The target was a DNA-deoxyinosine glycosylase from Bacillaceae.

Target sequence: MRIESMKPIVGPEPKLLIVGSMPGAKSLAEQQYYAHPRNHFWMIIGDLFGYPLYEASYQMKQEIMMDHHVAVWDVLKHCEREGSLDQDIRSEVPNDVQSFLERHPHIRTIGCNGRKAYDSLTRHVPLHEEVYISYLPSTSPVPGRNVKTYEQKRDAWKNLFKEAAIIE

Starting nanobody, numbered sequentially along the chain: QVQLVESGGGLVQAGGSLRLSCGASGTTSRIDNAGWYRQASGKQRELVASITGDGDPYYADSVKGRFTISRDNAKNTVYLQMNSLKPEDTAVYYCKAVIMEGTRHRFYWGQGTQVTVSS

The two are predicted to dock like this:
């Protein structure tokens, strides 16, 4: 089954781009980034901004991200995936992240939400600009090796947002 | 300053083999994710093979079974073994690597090494 990623959350003046590899099933079904109720993304970002984003409407989530100069996208534009076998991504086509960065020259940092996003970005996207990349602990609830606590994840994300001059 | 240095290119007959190497200079940081891209005259640069810091390889369909990417972390070097070379493999081959710089990672590109496969 061919799946397609979503359009970015982006305002006029982004400084930081956050990418995952490809949206999960819940996010695709709802057409909302990080829609799974156990995904920590909106809770972490809310903590960083001092605003209860997890409980907010999706429209408000988007507006707050844009107002704080954060864009959200994914590395892959589309891929093939059969049924419930989400790990076997085939026929991967990346989004044109390079052109996106050219249209938004104040983005100097890409934050990769999880190792898969980082591996996908560095594999598929032939970036020619000197931007910084940060590998972040995944906000997904899926258990894995070296599972971090909420606080450990939040602290890593906080450091990224400070480095990108999104927060003080 | 950090530089990626490619070597191992050259002229080879179809069916032959070459081994490309890519090392980092100007840093004590380890190469993390890395890969090889190629650009034939008049074409866009395309992925050939990549390898994660953990050693997990990925190959373009056009080179699967003929090319092998590997790394030697003790030497901070990435290799591309190219077997059963075809004239269509003729291109400039570029190493790309992600290297830690402070608390962040950056992309670096090598200058390229020419591979020419004669028919």
């Amino acid at each position: 089954m061919r799946i397609e990623s979503m359009k970015p959350i982006v305002g006029p003046e982004p400084k930081l781009l956050i990418v995952g590899s490809m949206p999960g099933a819940k996010s695709l079904a709802e057409q909302q980034y990080y829609a799974h109720p156990r995904n920590h993304f909106w809770m972490i970002i809310g903590d960083l901004f001092g605003y209860p984003l997890y409980e907010a409407s999706y429209q408000m989530k988007q507006e707050i991200m844009m107002d704080h100069h954060v864009a959200v996208w994914d590395v892959l534009k589309h891929c093939e995936r059969e049924g419930s076998l989400d790990q076997d991504i085939r026929s991967e086509v990346p989004n044109d992240v390079q052109s996106f960065l050219e249209r938004h020259p104040h983005i100097r940092t890409i934050g990769c939400n999880g190792r898969k996003a980082y591996d996908s970005l560095t594999r598929h996207v032939p970036l020619h600009e000197e931007v910084y990349i940060s590998y972040l602990p995944s906000t997904s609830p899926v258990p894995g090796r070296n599972v971090k606590t909420y606080e450990q994840k939040r602290d890593a994300w906080k450091n990224l947002f400070k480095e990108a001059a999104i927060i003080e | 300053q950090v530089q990626l240095v490619e070597s191992g290119g050259g002229l080879v007959q179809a069916g032959g083999s070459l081994r490309l190497s890519c090392g980092a200079s100007g840093t004590t940081s380890r190469i993390d994710n890395a890969g090889w891209y190629r650009q034939a005259s008049g074409k866009q640069r395309e992925l050939v093979a990549s390898i994660t810091g953990d050693g997990d390889p990925y190959y373009a369909d056009s080179v699967k079974g003929r090319f092998t990417i590997s790394r030697d972390n003790a030497k901070n070097t990435v290799y591309l073994q190219m077997n059963s070379l075809k004239p269509e493999d003729t291109a400039v081959y570029y190493c790309k690597a992600v290297i830690m710089e402070g608390t962040r990672h950056r992309f670096y590109w090598g200058q390229g090494t020419q591979v020419t496969v004669s028919s």

All structures and effects on binding described here were computed predictions, and none was measured.

The first trial made R104S and R106Y in the nanobody's CDR3. Arg104 had formed a salt bridge with target Glu163 and a hydrogen bond to Thr109, and both arginines had rested on target Tyr132. The predicted effect was negative. Tyr106 stayed against Tyr132, but Ser104 kept only a hydrogen bond to Glu163, probably too little to replace the long, charged side chain. The starting sequence remained the working design.

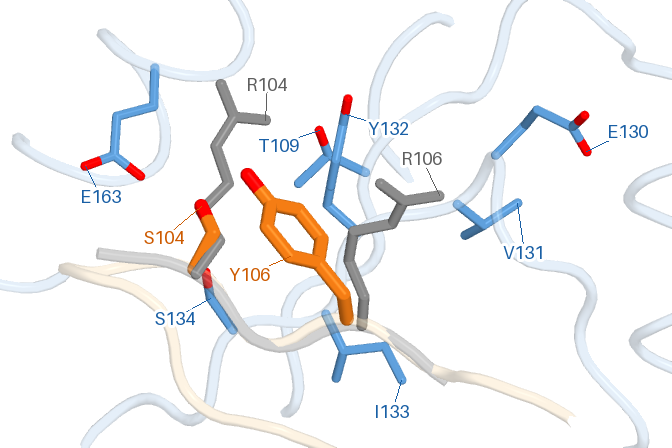
R104S and R106Y near target Thr109, Tyr132 and Glu163, with old side chains gray, new ones orange and target residues blue. Here and below, any dashes link polar atoms that lie close in one sampled model; the text counts only contacts that most of the models share.

Trial 2 combined Y58H in CDR2 with V98H, R106D and F107D in CDR3. On the target, the old residues had touched Arg123 and His124 (from Tyr58), Thr122 (Val98), Tyr132 (Arg106), and Thr122, Leu127 and Ile133 (Phe107). Computed binding fell sharply. No reliable complex emerged, though placing acids near a greasy patch and target Glu129 may have been costly.

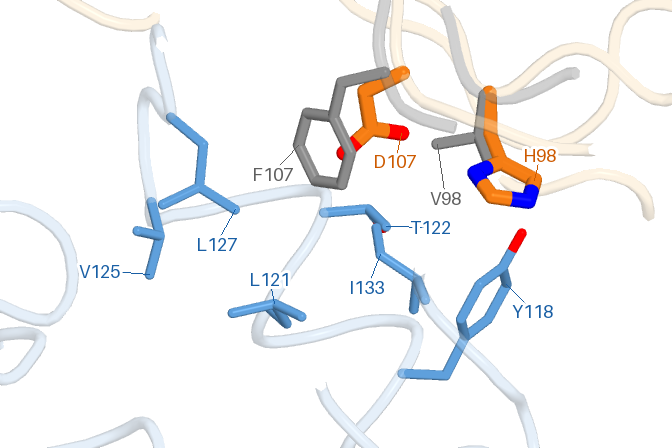
F107D and V98H, laid onto the earlier pose, near target Thr122, Leu127 and Ile133.

Trial 3 tried R106K and F107T at the same positions over target Tyr132 and the Leu127 patch. This variant was predicted to bind better and became the working design. Lys106 kept Tyr132 and added a hydrogen bond to the target's Glu129 backbone, while Thr107 touched only Leu127. Losing the ring may have let CDR3 settle closer to that target loop, though neither change was tested alone.

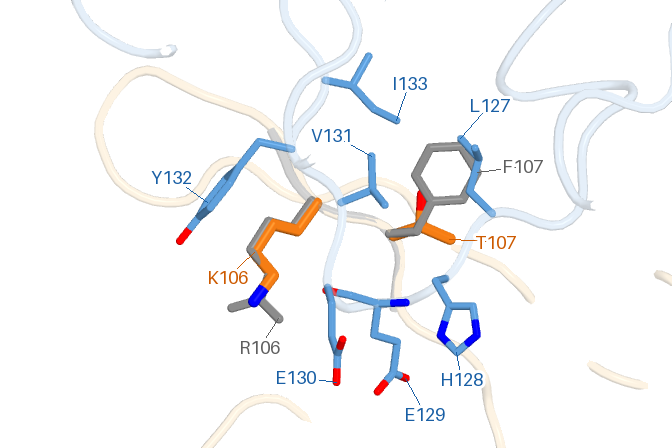
F107T and R106K beside target Leu127, Glu129 and Tyr132.

Trial 4 brought T28N, R104F, H105Y and K106R. Thr28, in CDR1, had no lasting target contact. Arg104 still paired with target Glu163, His105 lay backbone to backbone with target Ile133, and Lys106 held Glu129 and Tyr132. Computed binding went up, and all four changes were carried forward.

Phe104 spread across target Thr109, Tyr132, Ser134, Leu160 and Glu163. Tyr105 kept the backbone bond and added packing on target Tyr118 and Tyr135. Arg106 did what the lysine had done, and Asn28 remained out of contact. Broader aromatic packing on the target's strands plausibly outweighed the lost salt bridge.

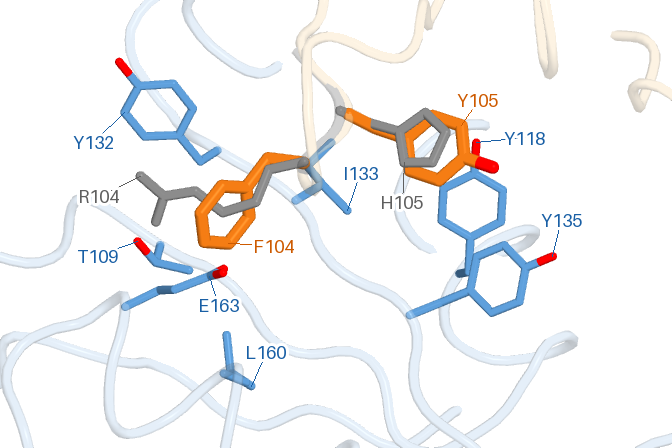
R104F and H105Y among target Tyr118, Tyr132, Tyr135 and Leu160.

In trial 5 the changes were N33Y and R106E. Asn33, in CDR1, had hydrogen-bonded to Arg115, Asp119 and Thr122 on a target helix, and Arg106 to the Glu129 backbone. The variant was expected to be a much weaker binder, and it had no dependable pose. A tyrosine might have crowded the polar site, and a glutamate might have repelled target Glu129.

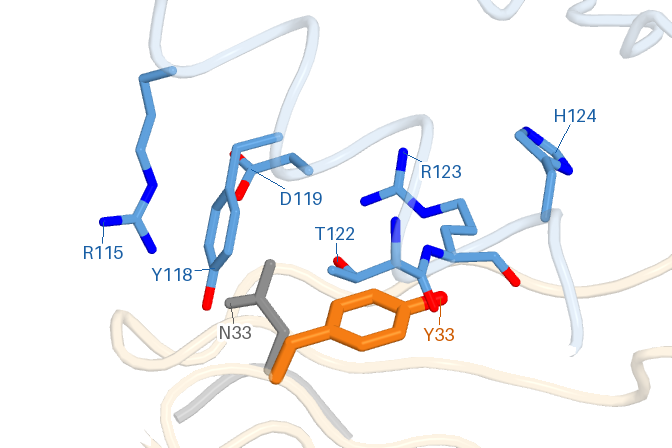
N33Y, laid onto the earlier pose, near target Arg115, Asp119 and Thr122.

V98W and F104S made up trial 6. Val98 had sat against target Tyr118 and Thr122, and Phe104 across the patch around Tyr132. The predicted effect was strongly negative. Trp98 reached target Leu127 and Ile133, while Ser104 held only Tyr132 and Ser134. Framework residues Tyr37 and Leu47 lost target Arg123, suggesting that the bulky tryptophan had shifted the nanobody.

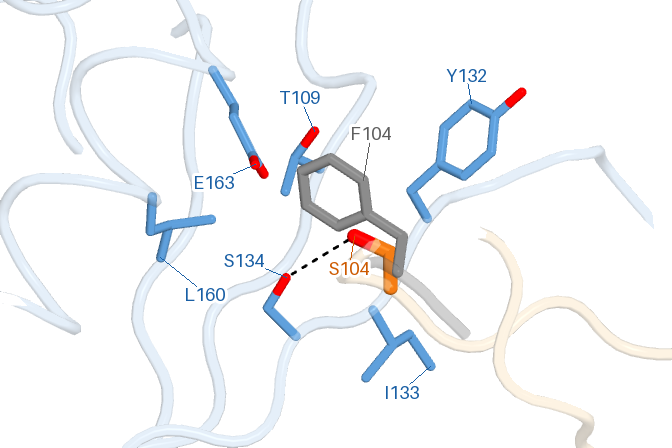
F104S against target Tyr132, Ser134 and Leu160.

Trial 7 introduced D32N, T52I, Y58R and Y105E. Asp32, in CDR1, had formed a salt bridge with target Arg115. In CDR2, Thr52 had grazed target Asp119 and Arg123, and Tyr58 had covered Arg123 and His124. Tyr105 had lain among the target's tyrosines. The variant was predicted to bind far worse and could not be placed with confidence. Removing a charge pair and two rings offered several possible causes.

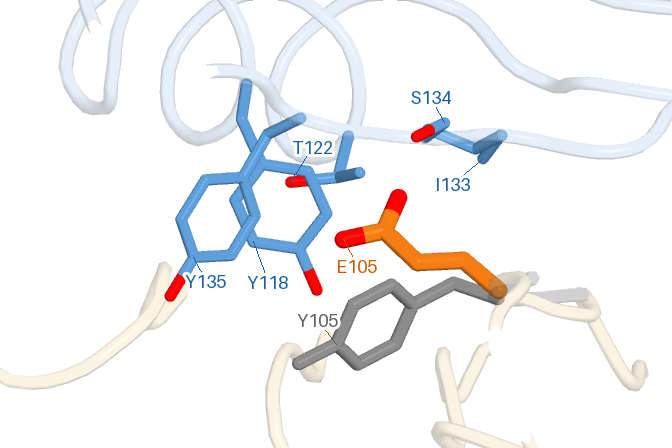
Y105E, laid onto the earlier pose, near target Tyr118, Ile133 and Tyr135.

Trial 8 paired F104G with T107S, replacing the ring on target Tyr132 and a threonine that only brushed the Leu127 loop. Computed binding was about level, and the working design was kept. Binder Gly104, Glu101 and Thr103 used their backbones to hydrogen-bond to target Tyr132, and Ser107 bonded backbone to backbone with Glu129. Glycine's flexibility may have allowed a rearrangement that compensated for the missing ring.

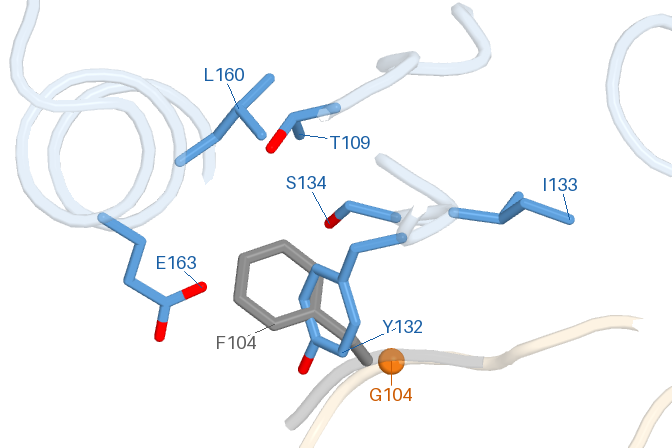
F104G beside target Thr109, Tyr132 and Leu160.

Trial 9 applied T52H, Y58H, Y105W and T107I. The first two sites had faced target Arg123, Tyr105 had packed on target Tyr118, Ile133 and Tyr135, and Thr107 had skimmed Leu127. Computed binding dropped steeply. His52 bonded to Arg123 and Ile107 packed on Leu127 and Ile133, but His58 lost His124, Trp105 lost Tyr135, and Arg106 let go of the target's Glu129 backbone. The larger side chains may have unseated CDR3.

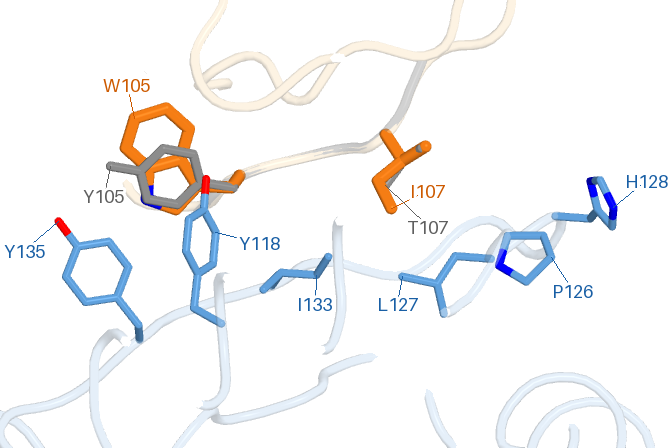
Y105W and T107I near target Tyr118, Leu127, Ile133 and Tyr135.

Next, trial 10 made Y105H and Y108R. Tyr105 had reached target Tyr135, while Tyr108, also in CDR3, had only a slight contact with target Glu129. The variant was expected to be a weaker binder. Arg108 gained a salt bridge with Glu129, but His105 no longer touched Tyr135. An exposed charge pair often adds little, and here it perhaps failed to repay the lost packing.

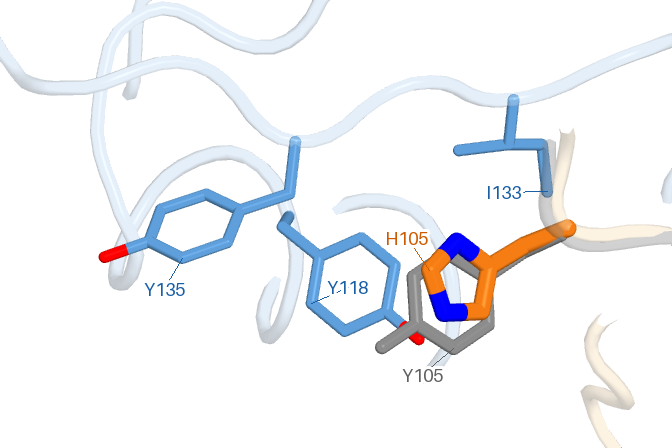
Y105H with target Tyr118, Ile133 and Tyr135.

Trial 11 combined N33G, D56V, F104L and R106S. Asp56, in CDR2, had no steady partner, whereas Asn33 had bonded to the target helix and Phe104 and Arg106 had both rested on target Tyr132. The predicted effect was heavily negative. Without a credible pose, the cause was uncertain, though both CDR1 and CDR3 had lost interface side chains.

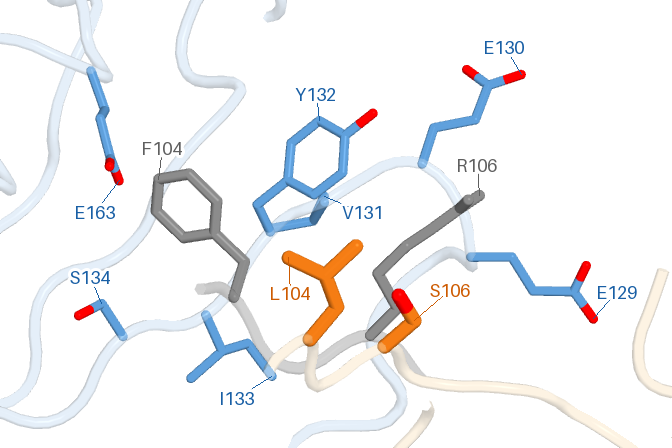
F104L and R106S, laid onto the earlier pose, near target Glu129 and Tyr132.

R106N and T107R followed in trial 12. Arg106 had spanned target Tyr132 and the Glu129 backbone, with Thr107 lightly touching the same loop. The pair was predicted to bind much worse. Arg107 bonded to the target backbone at Leu127, His128 and Val131, but Asn106 scarcely reached Tyr132, and binder Phe104, Tyr105 and Trp109 each lost some packing. The new bonds seemed to come at the expense of the surrounding fit.

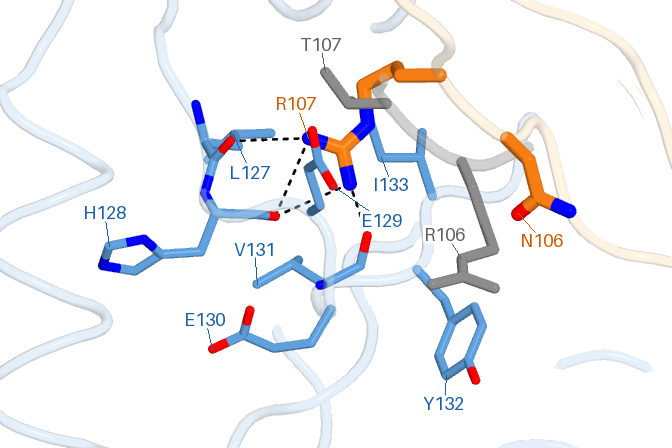
T107R and R106N beside target Leu127, His128, Val131 and Tyr132.

Trial 13 made D32E, N33T, Y105H and T107Y. Asp32 and Asn33 had both engaged target Arg115 and Tyr118, Tyr105 had touched Tyr135, and Thr107 had sat near Leu127. Computed binding went down. Glu32 lost the salt bridge, Thr33 held only Thr122, and His105 again missed Tyr135. Tyr107 made extensive contact around target Val125 and Leu127, apparently not enough to compensate. Even conservative CDR1 changes had not preserved the polar network.

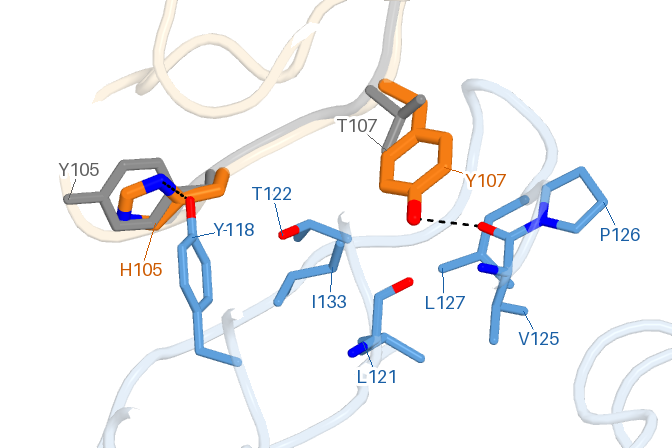
T107Y and Y105H near target Tyr118, Val125, Leu127 and Ile133.

Trial 14 joined T52Q, at a marginal contact with target Asp119 and Arg123, to F104I on the Tyr132 patch. A far weaker binder was expected. Gln52 packed on Asp119, while Ile104 retained only Tyr132. A branched side chain probably offered neither the ring's coverage nor glycine's freedom, although Gln52 could have contributed.

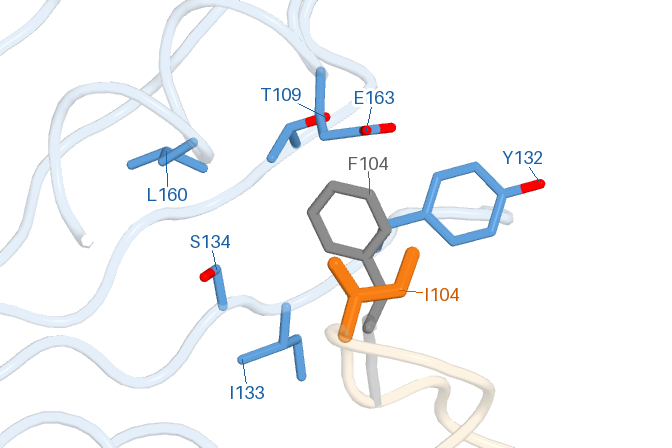
F104I facing target Thr109, Tyr132, Ser134 and Leu160.

In trial 15, N33D altered the hydrogen-bonding partner of target Arg115, Asp119 and Thr122, and Y105H replaced the ring that reached Tyr135. Computed binding went far down. Asp33 gained a salt bridge with Arg115 but sat close to the like-charged Asp119. Since earlier variants containing Y105H had suffered less, that repulsion was a likely contributor.

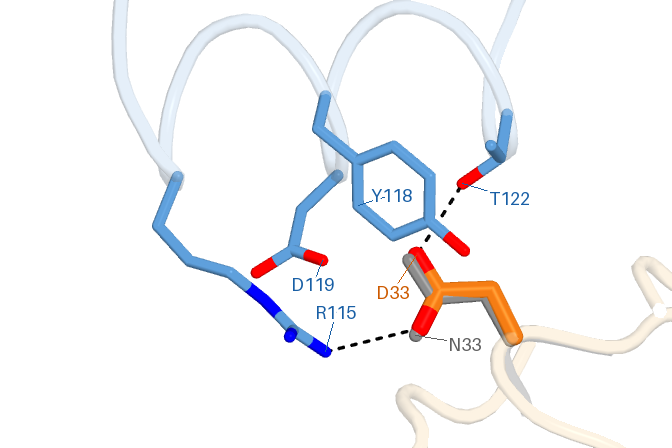
N33D among target Arg115, Tyr118, Asp119 and Thr122.

Trial 16 made D32M and F104I, at the salt bridge to target Arg115 and the packing around Tyr132. The variant was predicted to bind far worse. No trustworthy complex formed, perhaps because CDR1 and CDR3 had been weakened together.

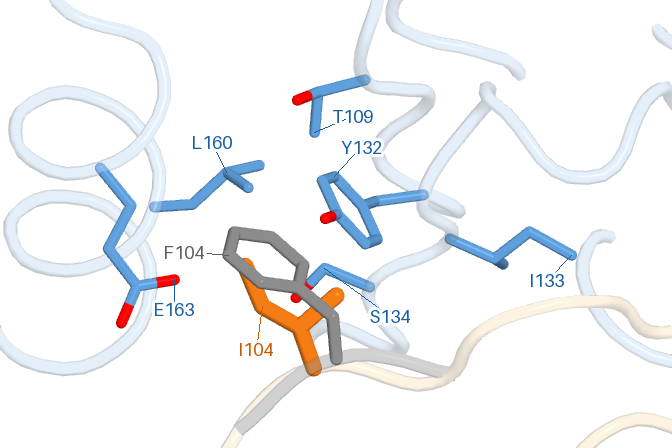
F104I, laid onto the earlier pose, near target Tyr132 and Leu160.

Trial 17 brought D32P, S50D, Y58W and F104S. Asp32 had paired with target Arg115, Ser50 and Tyr58 in CDR2 had held Arg123, and Phe104 had covered Tyr132. The predicted effect was severely negative. The nanobody moved elsewhere, with Pro32 on target Met43 and Tyr54, Asp50 paired with Arg38, and Trp58 on Pro143. This suggested loss of the original site more than a useful alternative.

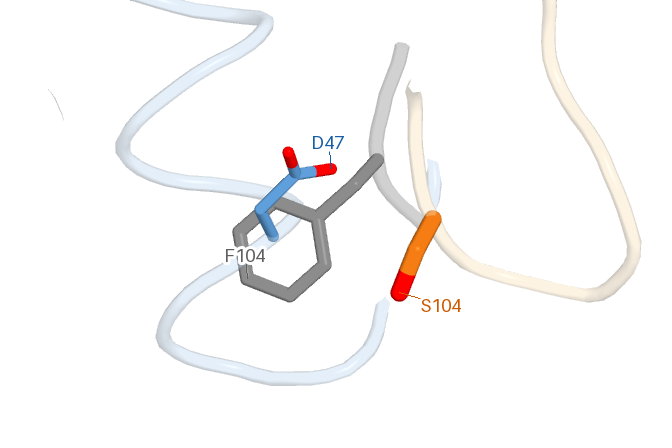
F104S near target Asp47, with the two binders overlaid.

Trial 18 applied T52I, V98Y, F104S and R106P. Thr52 had grazed the target helix, Val98 had packed on its Tyr118 and Thr122, and Phe104 and Arg106 had flanked target Tyr132. Computed binding declined steeply, and the pose was unresolved. Extra bulk at 98, the missing ring and a proline constraining CDR3 were all plausible causes.

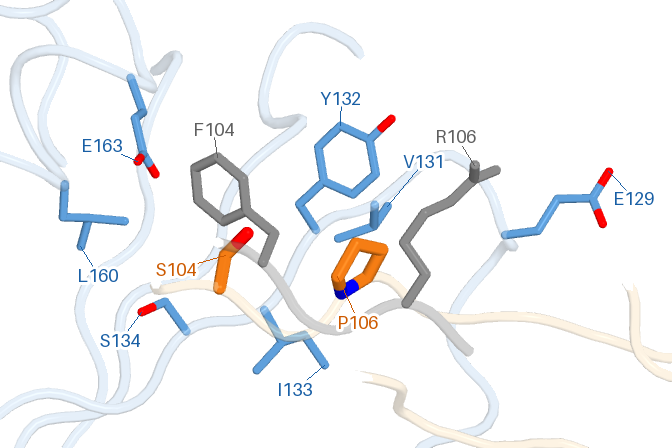
F104S and R106P near target Glu129, Tyr132 and Leu160.

The best design overall came from trial 4, differing from the start by T28N, R104F, H105Y and F107T. It was predicted to bind far better than the starting nanobody, with a confidently modelled interface.

Final sequence: QVQLVESGGGLVQAGGSLRLSCGASGTNSRIDNAGWYRQASGKQRELVASITGDGDPYYADSVKGRFTISRDNAKNTVYLQMNSLKPEDTAVYYCKAVIMEGTFYRTYWGQGTQVTVSS

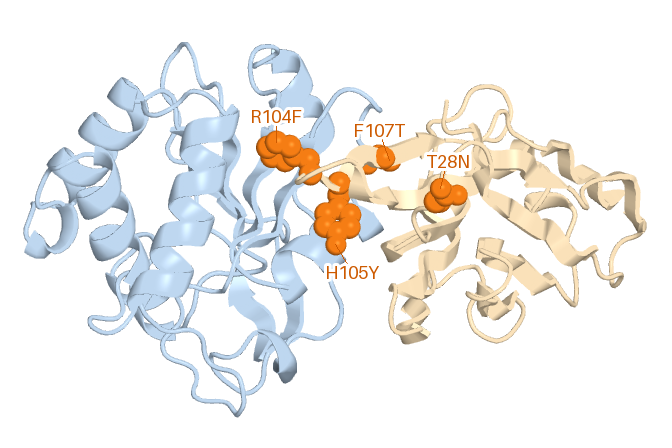
The final complex, with the target pale blue, the binder pale orange and side chains differing from the start as orange spheres.

The predictions favored a binder with short polar side chains on the target helix and aromatic ones on the neighboring strands. On the helix, that meant Asp32 for target Arg115, neutral Asn33 between Arg115 and Asp119, and compact Val98 on Tyr118 and Thr122. Binder Ser50 and Tyr58, with framework Tyr37 and Leu47, held target Arg123.

Along the strands, they favored Phe104 over target Tyr132 and Leu160, and Tyr105 reaching Tyr135 while its backbone paired with Ile133. Glycine at 104 was tolerated alongside Ser107. Position 106 suited a long, basic side chain able to reach the target's Glu129 backbone, and 107 suited a small polar one.

The predictions disfavored variants with acids at 33, 105 or 106, bulk at 98 or 107, serine or aliphatic residues at 104, or replacements for Asp32 and Tyr58, although these were always tested alongside other changes. New salt bridges and hydrogen bonds did not raise computed binding in variants that also disturbed these core contacts.